Redesigning a minibinder against KIF1B

The target is the kinesin-like protein KIF1B.

Target sequence: GSSGSSGTPHLVNLNEDPLMSECLLYYIKDGITRVGQADAERRQDIVLSGAHIKEEHCIFRSERSNSGEVIVTLEPCERSETYVNGKRVSQPVQLRSGNRIIMGKNHVFRFNHPEQARAEREKTSGPSSG

Starting binder sequence: NQLERVEKNIRVLLKYLAEQMSPEFAKVAEEFLKKGNFDINDPLFKRIIELMKEEGAYEDDITLLKFHVKQFKKYKKLLQ

The two are predicted to dock like this:
């Protein structure tokens, strides 16, 4: 994928076992992306296995703000073991590029948001060229 | 099919990294991908890792890439 996927927020799957891995990259499209078990009644977009993954574990919500910026929020389902940057989360949290996410005990991801990262880079160096 | 999945992941990772890194990285990564027989001991791969460290790539991306290149040789051997 060239231009179509380069700016879309995504997760890099840091689990190294390809025999057990489903995908290396999971794209977070506009709307809701659901994370959970294969046997959940509601279809899950990202299917993870293991005793510490709830049938419905968490969701990612991607929406454009009034400024046109894509905002991605991680919303843990009740009592799910979901961690962002080493801290357990029980309420929705806005993700930023580079955030490390752990689901259960052993599902590790890094969240990337290329448009956000570029915009943040421009803020730290770009205003001076104005 | 494990080999195909590992190869796909190597190509995805290197393409992803090339979009984030220098033109020099992109050139070395492309040369490595053209060889198609991914090996952890390949001088091109060692150069890829060196460039990632110099340019501040995430450590987890380095670990992930090394893992897949090691697995490629393992699975290729099982299919030969």
């Amino acid at each position: 994928g060239s231009s179509g996927s380069s700016g879309t927020p995504h997760l890099v799957n840091l689990n190294e076992d390809p025999l057990m891995s489903e995908c290396l990259l999971y794209y977070i499209k506009d709307g809701i992306t659901r994370v959970g078990q294969a046997d959940a009644e509601r279809r899950q977009d990202i299917v993870l296995s293991g005793a510490h993954i709830k049938e419905e574990h968490c969701i990612f919500r991607s929406e454009r703000s009034n400024s046109g910026e894509v905002i991605v929020t991680l919303e843990p389902c009740e009592r799910s073991e979901t961690y962002v940057n080493g801290k357990r989360v029980s309420q929705p949290v806005q993700l930023r590029s580079g955030n490390r996410i752990i689901m259960g005990k052993n599902h590790v991801f890094r969240f990337n948001h290329p448009e956000q990262a570029r915009a943040e880079r421009e803020k730290t160096s770009g205003p001076s060229s104005g | 099919n494990q080999l195909e999945r590992v190869e796909k992941n190597i190509r995805v990772l290197l393409k992803y990294l090339a979009e984030q890194m220098s033109p020099e990285f992109a050139k070395v990564a492309e040369e490595f991908l053209k060889k198609g027989n991914f090996d952890i001991n390949d001088p091109l791969f060692k150069r890829i890792i060196e460039l990632m460290k110099e340019e501040g790539a995430y450590e987890d991306d380095i670990t992930l890439l090394k893992f897949h290149v090691k697995q490629f040789k393992k699975y290729k051997k099982l299919l030969q």

All structures and binding changes described here are computational predictions, and none has been observed in an experiment.

The first candidate is Asp61Ser+Leu64Ile+Phe67Tyr, all in helix 4 of the binder. Asp61 forms a salt bridge with target Arg110, Leu64 rests on target Leu14 and Leu24, and Phe67 lies against target Glu16 and Pro18. This variant's predicted binding is weaker than that of the starting design, which remains the template, meaning the best design so far. The candidate cannot be placed reliably on the target, and no single replacement can be blamed.

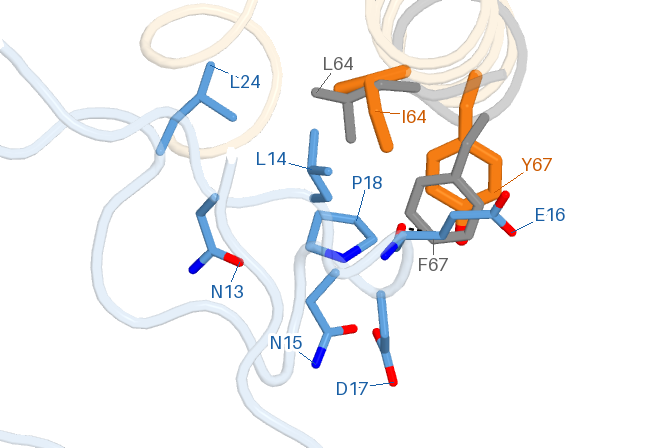
Leu64Ile+Phe67Tyr near target Leu14, Glu16, Pro18 and Leu24, with old side chains in gray, new ones in orange and target residues in blue. Each close-up shows one of several predicted models, with close polar atoms joined by dashes; the text goes by what most predictions agree on, which may be fewer bonds.

Arg5Ile changes a helix 1 residue that only grazes target Pro18, Leu19 and Ser21. With this replacement, the binder is expected to bind more strongly, and it becomes the template. Ile5 merely brushes target Leu19, so the contacts do not explain the gain.

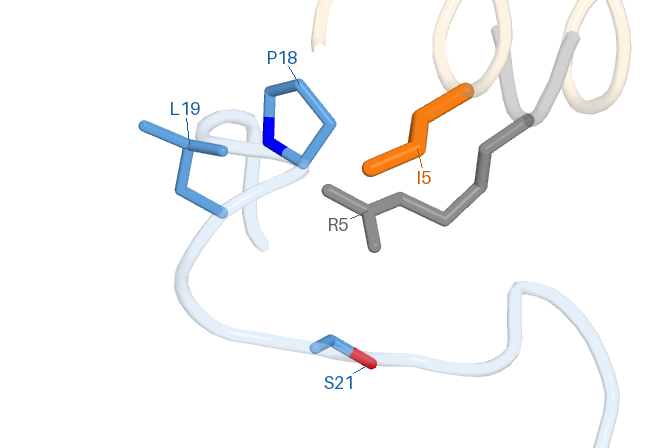
Arg5Ile beside target Pro18, Leu19 and Ser21.

Ile5Arg+Asn9Arg+Tyr16Arg puts three arginines along helix 1. In the template, Ile5 skims target Leu19 and Asn9 skims target Pro18 and Leu24. Tyr16 hydrogen bonds to target His10 and Asn112 and lies against His10, Val12 and Leu25. When the three are introduced, predicted binding improves, and all are carried forward.

The binder shifts on the target. Arg5 and Arg9 both lean on target Met20 and hydrogen bond to the target backbone, at Leu19 and Glu22 respectively. Arg9 also covers target Leu24, while Arg16 stays against target His10 and Leu25. Elsewhere, binder Gln20 reaches target Pro114 and Arg121, though binder Leu64 leaves target Leu24. Arginine plausibly suits the target's Met20 loop because its long stem can pack while its tip bonds to backbone carbonyls, but the credit here belongs to the set.

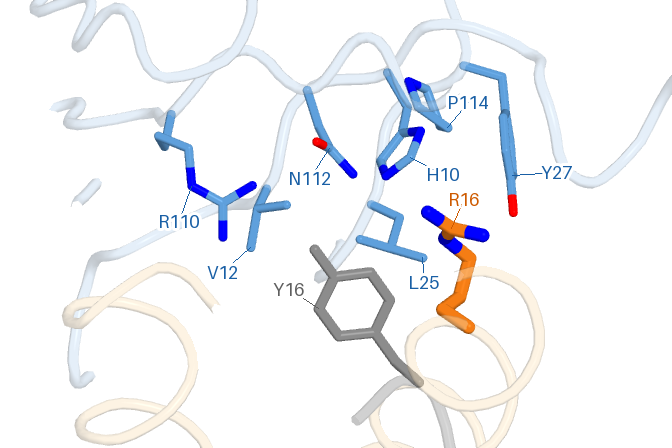
Tyr16Arg among target His10, Val12, Leu25, Tyr27 and Asn112.

Asp61Phe puts an aromatic ring in place of the salt bridge to target Arg110. Relative to the template, it is predicted to bind far worse. No dependable bound structure emerges. A reasonable guess is that the ring is too bulky for this spot.

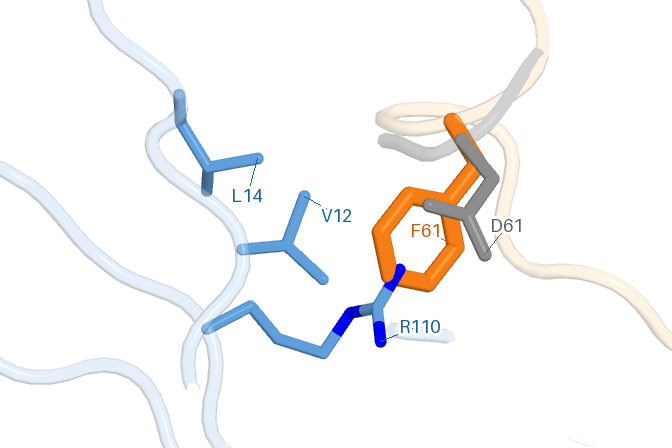
Asp61Phe laid onto the template's pose, near target Val12, Leu14 and Arg110.

In Gly56Thr+Phe67Arg+Tyr75Phe, the loop residue Gly56 has no lasting target contact, Phe67 now only brushes target Pro18, and Tyr75 in helix 4 hydrogen bonds to that proline's backbone. After these replacements, the modelled binder holds on much more loosely. Thr56 makes no steady contact, Arg67 hardly reaches target Glu16, and Phe75 rests on target Leu19. The pose shifts, and binder Arg16 loses target Leu25. Removing the tyrosine hydroxyl or the ring at 67 could each contribute.

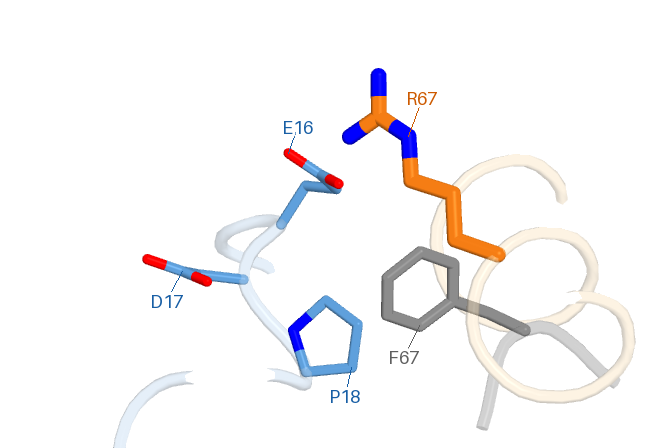
Phe67Arg beside target Glu16, Asp17 and Pro18.

Arg9Val+Gly56Glu changes the same loop glycine along with the arginine that lies on target Met20 and Leu24 and bonds to the Glu22 backbone. Computed binding for this variant is far weaker than the template's, with no trustworthy pose. Valine has neither arginine's reach nor its hydrogen bonding tip, which may be the cause, though losing a flexible glycine could matter too.

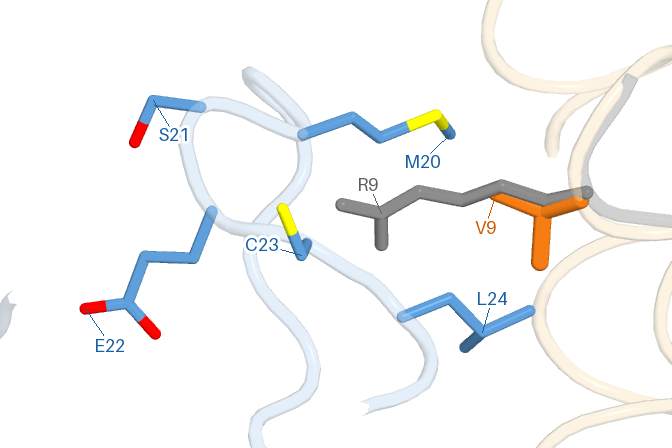
Arg9Val laid onto the template's pose, near target Met20, Glu22 and Leu24.

Arg5Ala trims the side chain that bonds to the backbone of target Leu19 and leans on Met20. Edited this way, the binder is predicted to bind less strongly. Ala5 has no steady contact with the target. The value of Arg5 seems to depend on its setting: it was dispensable when it only grazed this loop, but helps now that it engages it.

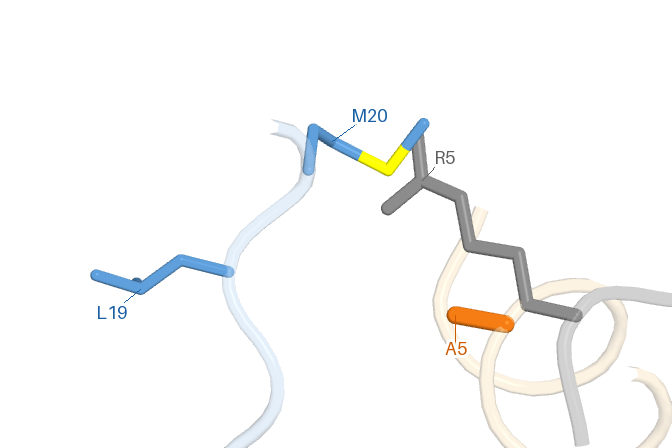
Arg5Ala beside target Leu19 and Met20.

Asp61Tyr again replaces the partner of target Arg110. When it enters the template, predicted binding declines sharply. Tyr61 does lie against target Val12, Leu14 and Arg110, but its binder neighbours lose contacts: Tyr58 its hydrogen bond to target Ser97, Asp60 its packing against target Arg110, and Leu64 its hold on target Leu14. The ring probably makes room for itself at their expense.

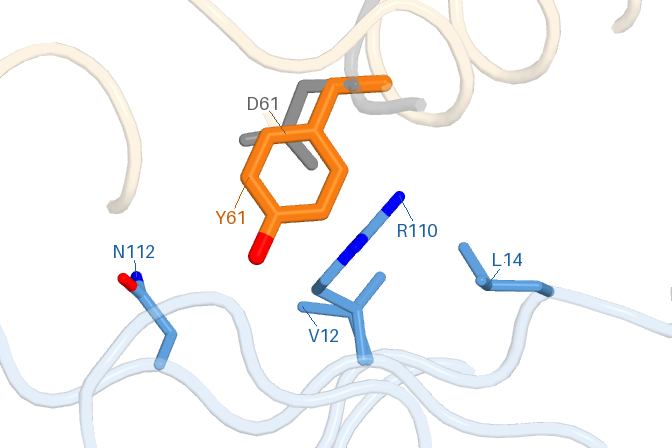
Asp61Tyr among target Val12, Leu14, Arg110 and Asn112.

Lys15Glu+Thr63Ser alters two residues, in helices 1 and 4, that have no consistent contact with the target. Compared with the template, the pair is expected to bind better, and both are kept. Ser63 hydrogen bonds to target Glu16, while Glu15 stays out of contact. Binder Gln2, Phe67 and Gln71 also settle against target Met20, Asp17 and Pro18, respectively. The serine's bond is a tempting explanation, but an indirect effect of the charge reversal cannot be excluded.

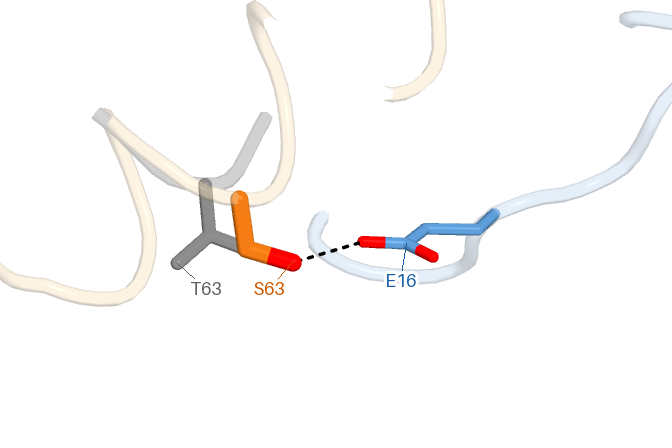
Thr63Ser beside target Glu16.

Leu13Met+Asp61Glu lengthens two side chains: Leu13 in helix 1, which sits on target Leu24, and Asp61, which pairs with target Arg110. Afterwards, the binder is predicted to bind much more loosely, and its placement becomes uncertain. Keeping the chemical class of both residues is evidently not enough. Glutamate may be too long, or methionine may fit less snugly than leucine.

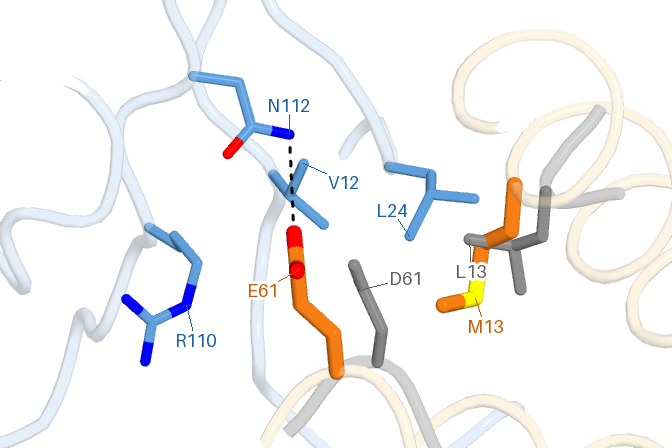
Leu13Met+Asp61Glu near target Val12, Leu24, Arg110 and Asn112.

Tyr58Leu replaces a binder loop residue that lies against target Gly98 and Arg110 and hydrogen bonds to the Gly98 backbone. This candidate's modelled binding is far weaker than the template's, and no reliable complex is found. Leucine lacks both the hydroxyl and the flat ring, so the site probably needs more than a generic hydrophobic group.

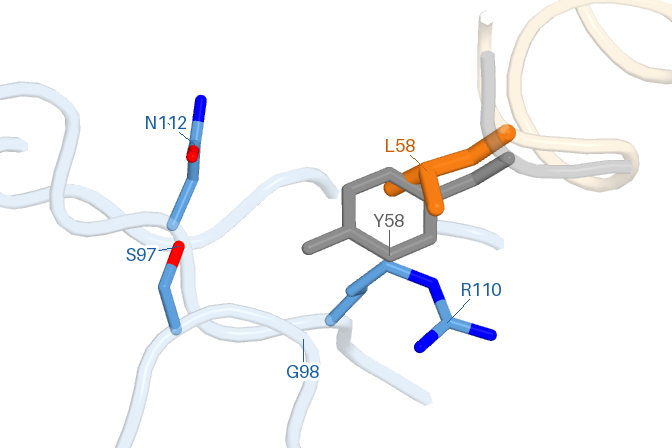
Tyr58Leu near target Ser97, Gly98, Arg110 and Asn112.

Arg9Asn restores the starting residue where arginine spans target Met20, Leu24 and the Glu22 backbone. With this reversion, the binder is expected to bind much less strongly. Asn9 retains only target Leu24, and binder Gln2 and Val6 come away from target Met20. As a single replacement, it isolates Arg9, which appears to hold this end of helix 1 against the target loop.

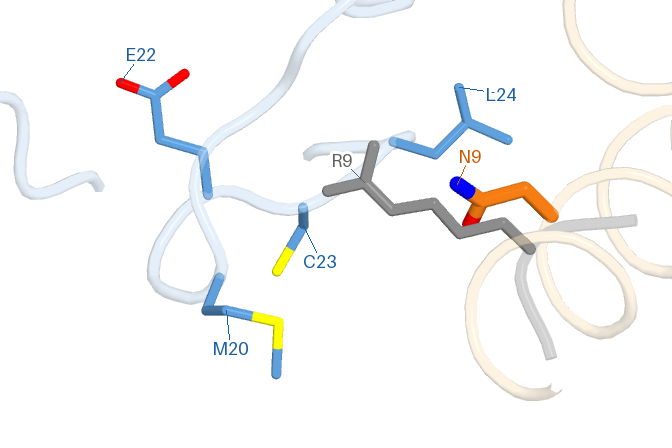
Arg9Asn beside target Met20, Glu22, Cys23 and Leu24.

Asp61Thr exchanges the salt bridge to target Arg110 for a small, neutral side chain. Once it is introduced, predicted binding improves, and this becomes the template. Thr61 only grazes target Leu14 and Arg110. Binder Glu19 gains contact with target Pro114, and binder Gln20 with target Asn112, while binder Tyr58 loses its hydrogen bond to target Gly98. So the salt bridge is dispensable in this template. Compactness may matter more than charge, which fits the results with phenylalanine, tyrosine and glutamate. Serine is small too, but it came with two other replacements.

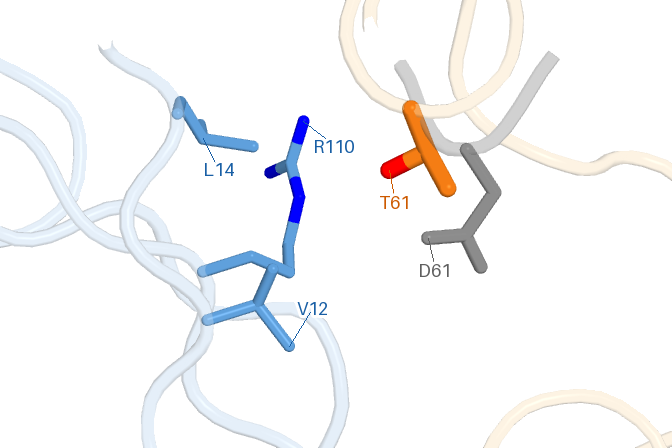
Asp61Thr near target Val12, Leu14 and Arg110.

Phe67Glu replaces the ring lying across target Glu16, Asp17 and Pro18. Relative to the template, it is computed to bind far worse. Glu67 still touches target Glu16, bringing two negative charges together. Repulsion and lost ring packing probably outweigh a new contact between binder Val12 and target Leu25.

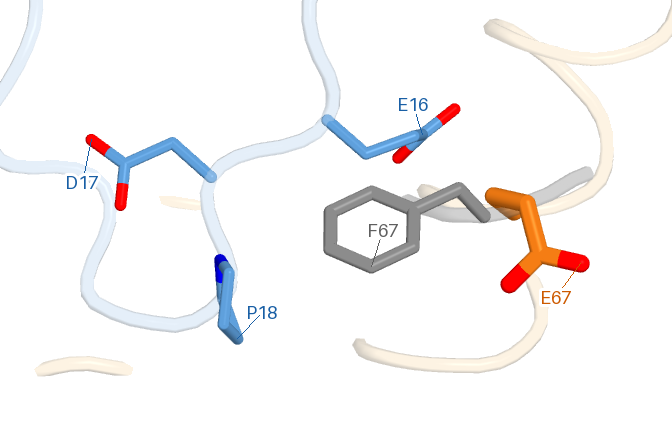
Phe67Glu beside target Glu16, Asp17 and Pro18.

Gln71Asn shortens a helix 4 residue that now only skims target Pro18. After this replacement, the binder is predicted to hold much more loosely. Asn71 has no lasting target contact, while binder Glu19 bonds to the backbone of target Gly7 and binder Tyr75 meets target Met20. These small changes do not explain so large a loss.

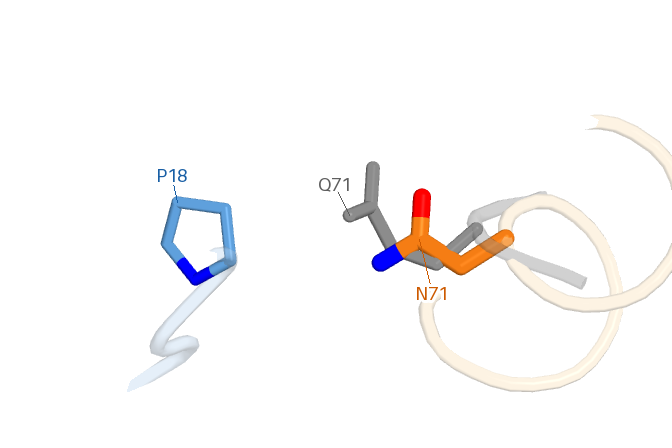
Gln71Asn beside target Pro18.

Arg5Trp+Arg16Gln+Phe67Asn involves both contacting helices. Arg5 now leans on target Met20 and bonds to its backbone, Arg16 lies on target His10 and Leu25 and bonds to Tyr27, and Phe67 covers target Glu16 through Pro18. This variant's predicted binding is far weaker than the template's. In a shifted pose, Trp5 lies on target Asp17 and Pro18, Gln16 bonds to target His10, and Asn67 bonds to target Glu16. Binder Gln2, Val6 and Arg9 all lose target Met20. That lost packing is a plausible cause, though it cannot be assigned to one replacement.

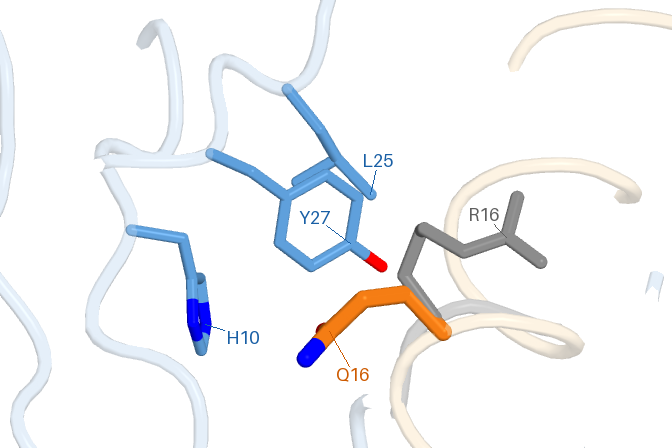
Arg16Gln near target His10, Leu25 and Tyr27, with the template laid onto the candidate's pose.

The best design overall is the template that gained Asp61Thr. It differs from the start by Asn9Arg+Lys15Glu+Tyr16Arg+Asp61Thr+Thr63Ser and is predicted to bind far better, with a confidently modelled interface.

Final binder sequence: NQLERVEKRIRVLLERLAEQMSPEFAKVAEEFLKKGNFDINDPLFKRIIELMKEEGAYEDTISLLKFHVKQFKKYKKLLQ

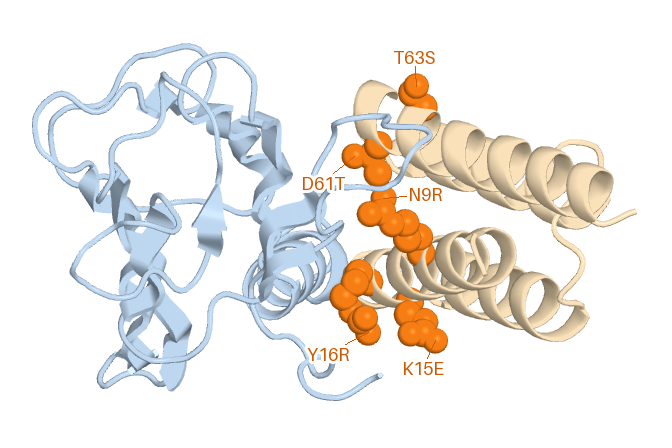
The whole final complex, with the target in pale blue, the binder in pale orange and side chains that differ from the start as orange spheres.

For this target, the predictions favor a binder whose helix 1 gathers Gln2, Arg5, Val6 and Arg9 around target Met20. The two arginines supply both packing and hydrogen bonds to the target backbone, and shortening either is disfavored in this pose, especially at position 9. Further along, binder Leu13 offers a hydrophobic surface to target Leu24, and binder Arg16 reaches target His10, Leu25 and Tyr27, although neither position was varied alone. Binder Glu19 and Gln20 extend the interface to target Pro114.

On the rest of the binder, the predictions favor tyrosine at 58 against target Gly98 and Arg110, and a compact threonine at 61. Asp60, never varied, supplies salt bridges to target Arg100 and Arg110 and joins Leu64 on target Leu14. The target's Glu16 to Pro18 stretch is met by a small hydrogen bonding serine at 63, an aromatic ring at 67 and a tyrosine at 75 that bonds to the backbone. Glutamine is preferred over asparagine at 71, for unclear reasons. The predictions argue against bulky rings at 61, against trading the tyrosine at 58 for leucine, and against a negative charge at 67 beside the target's acidic loop.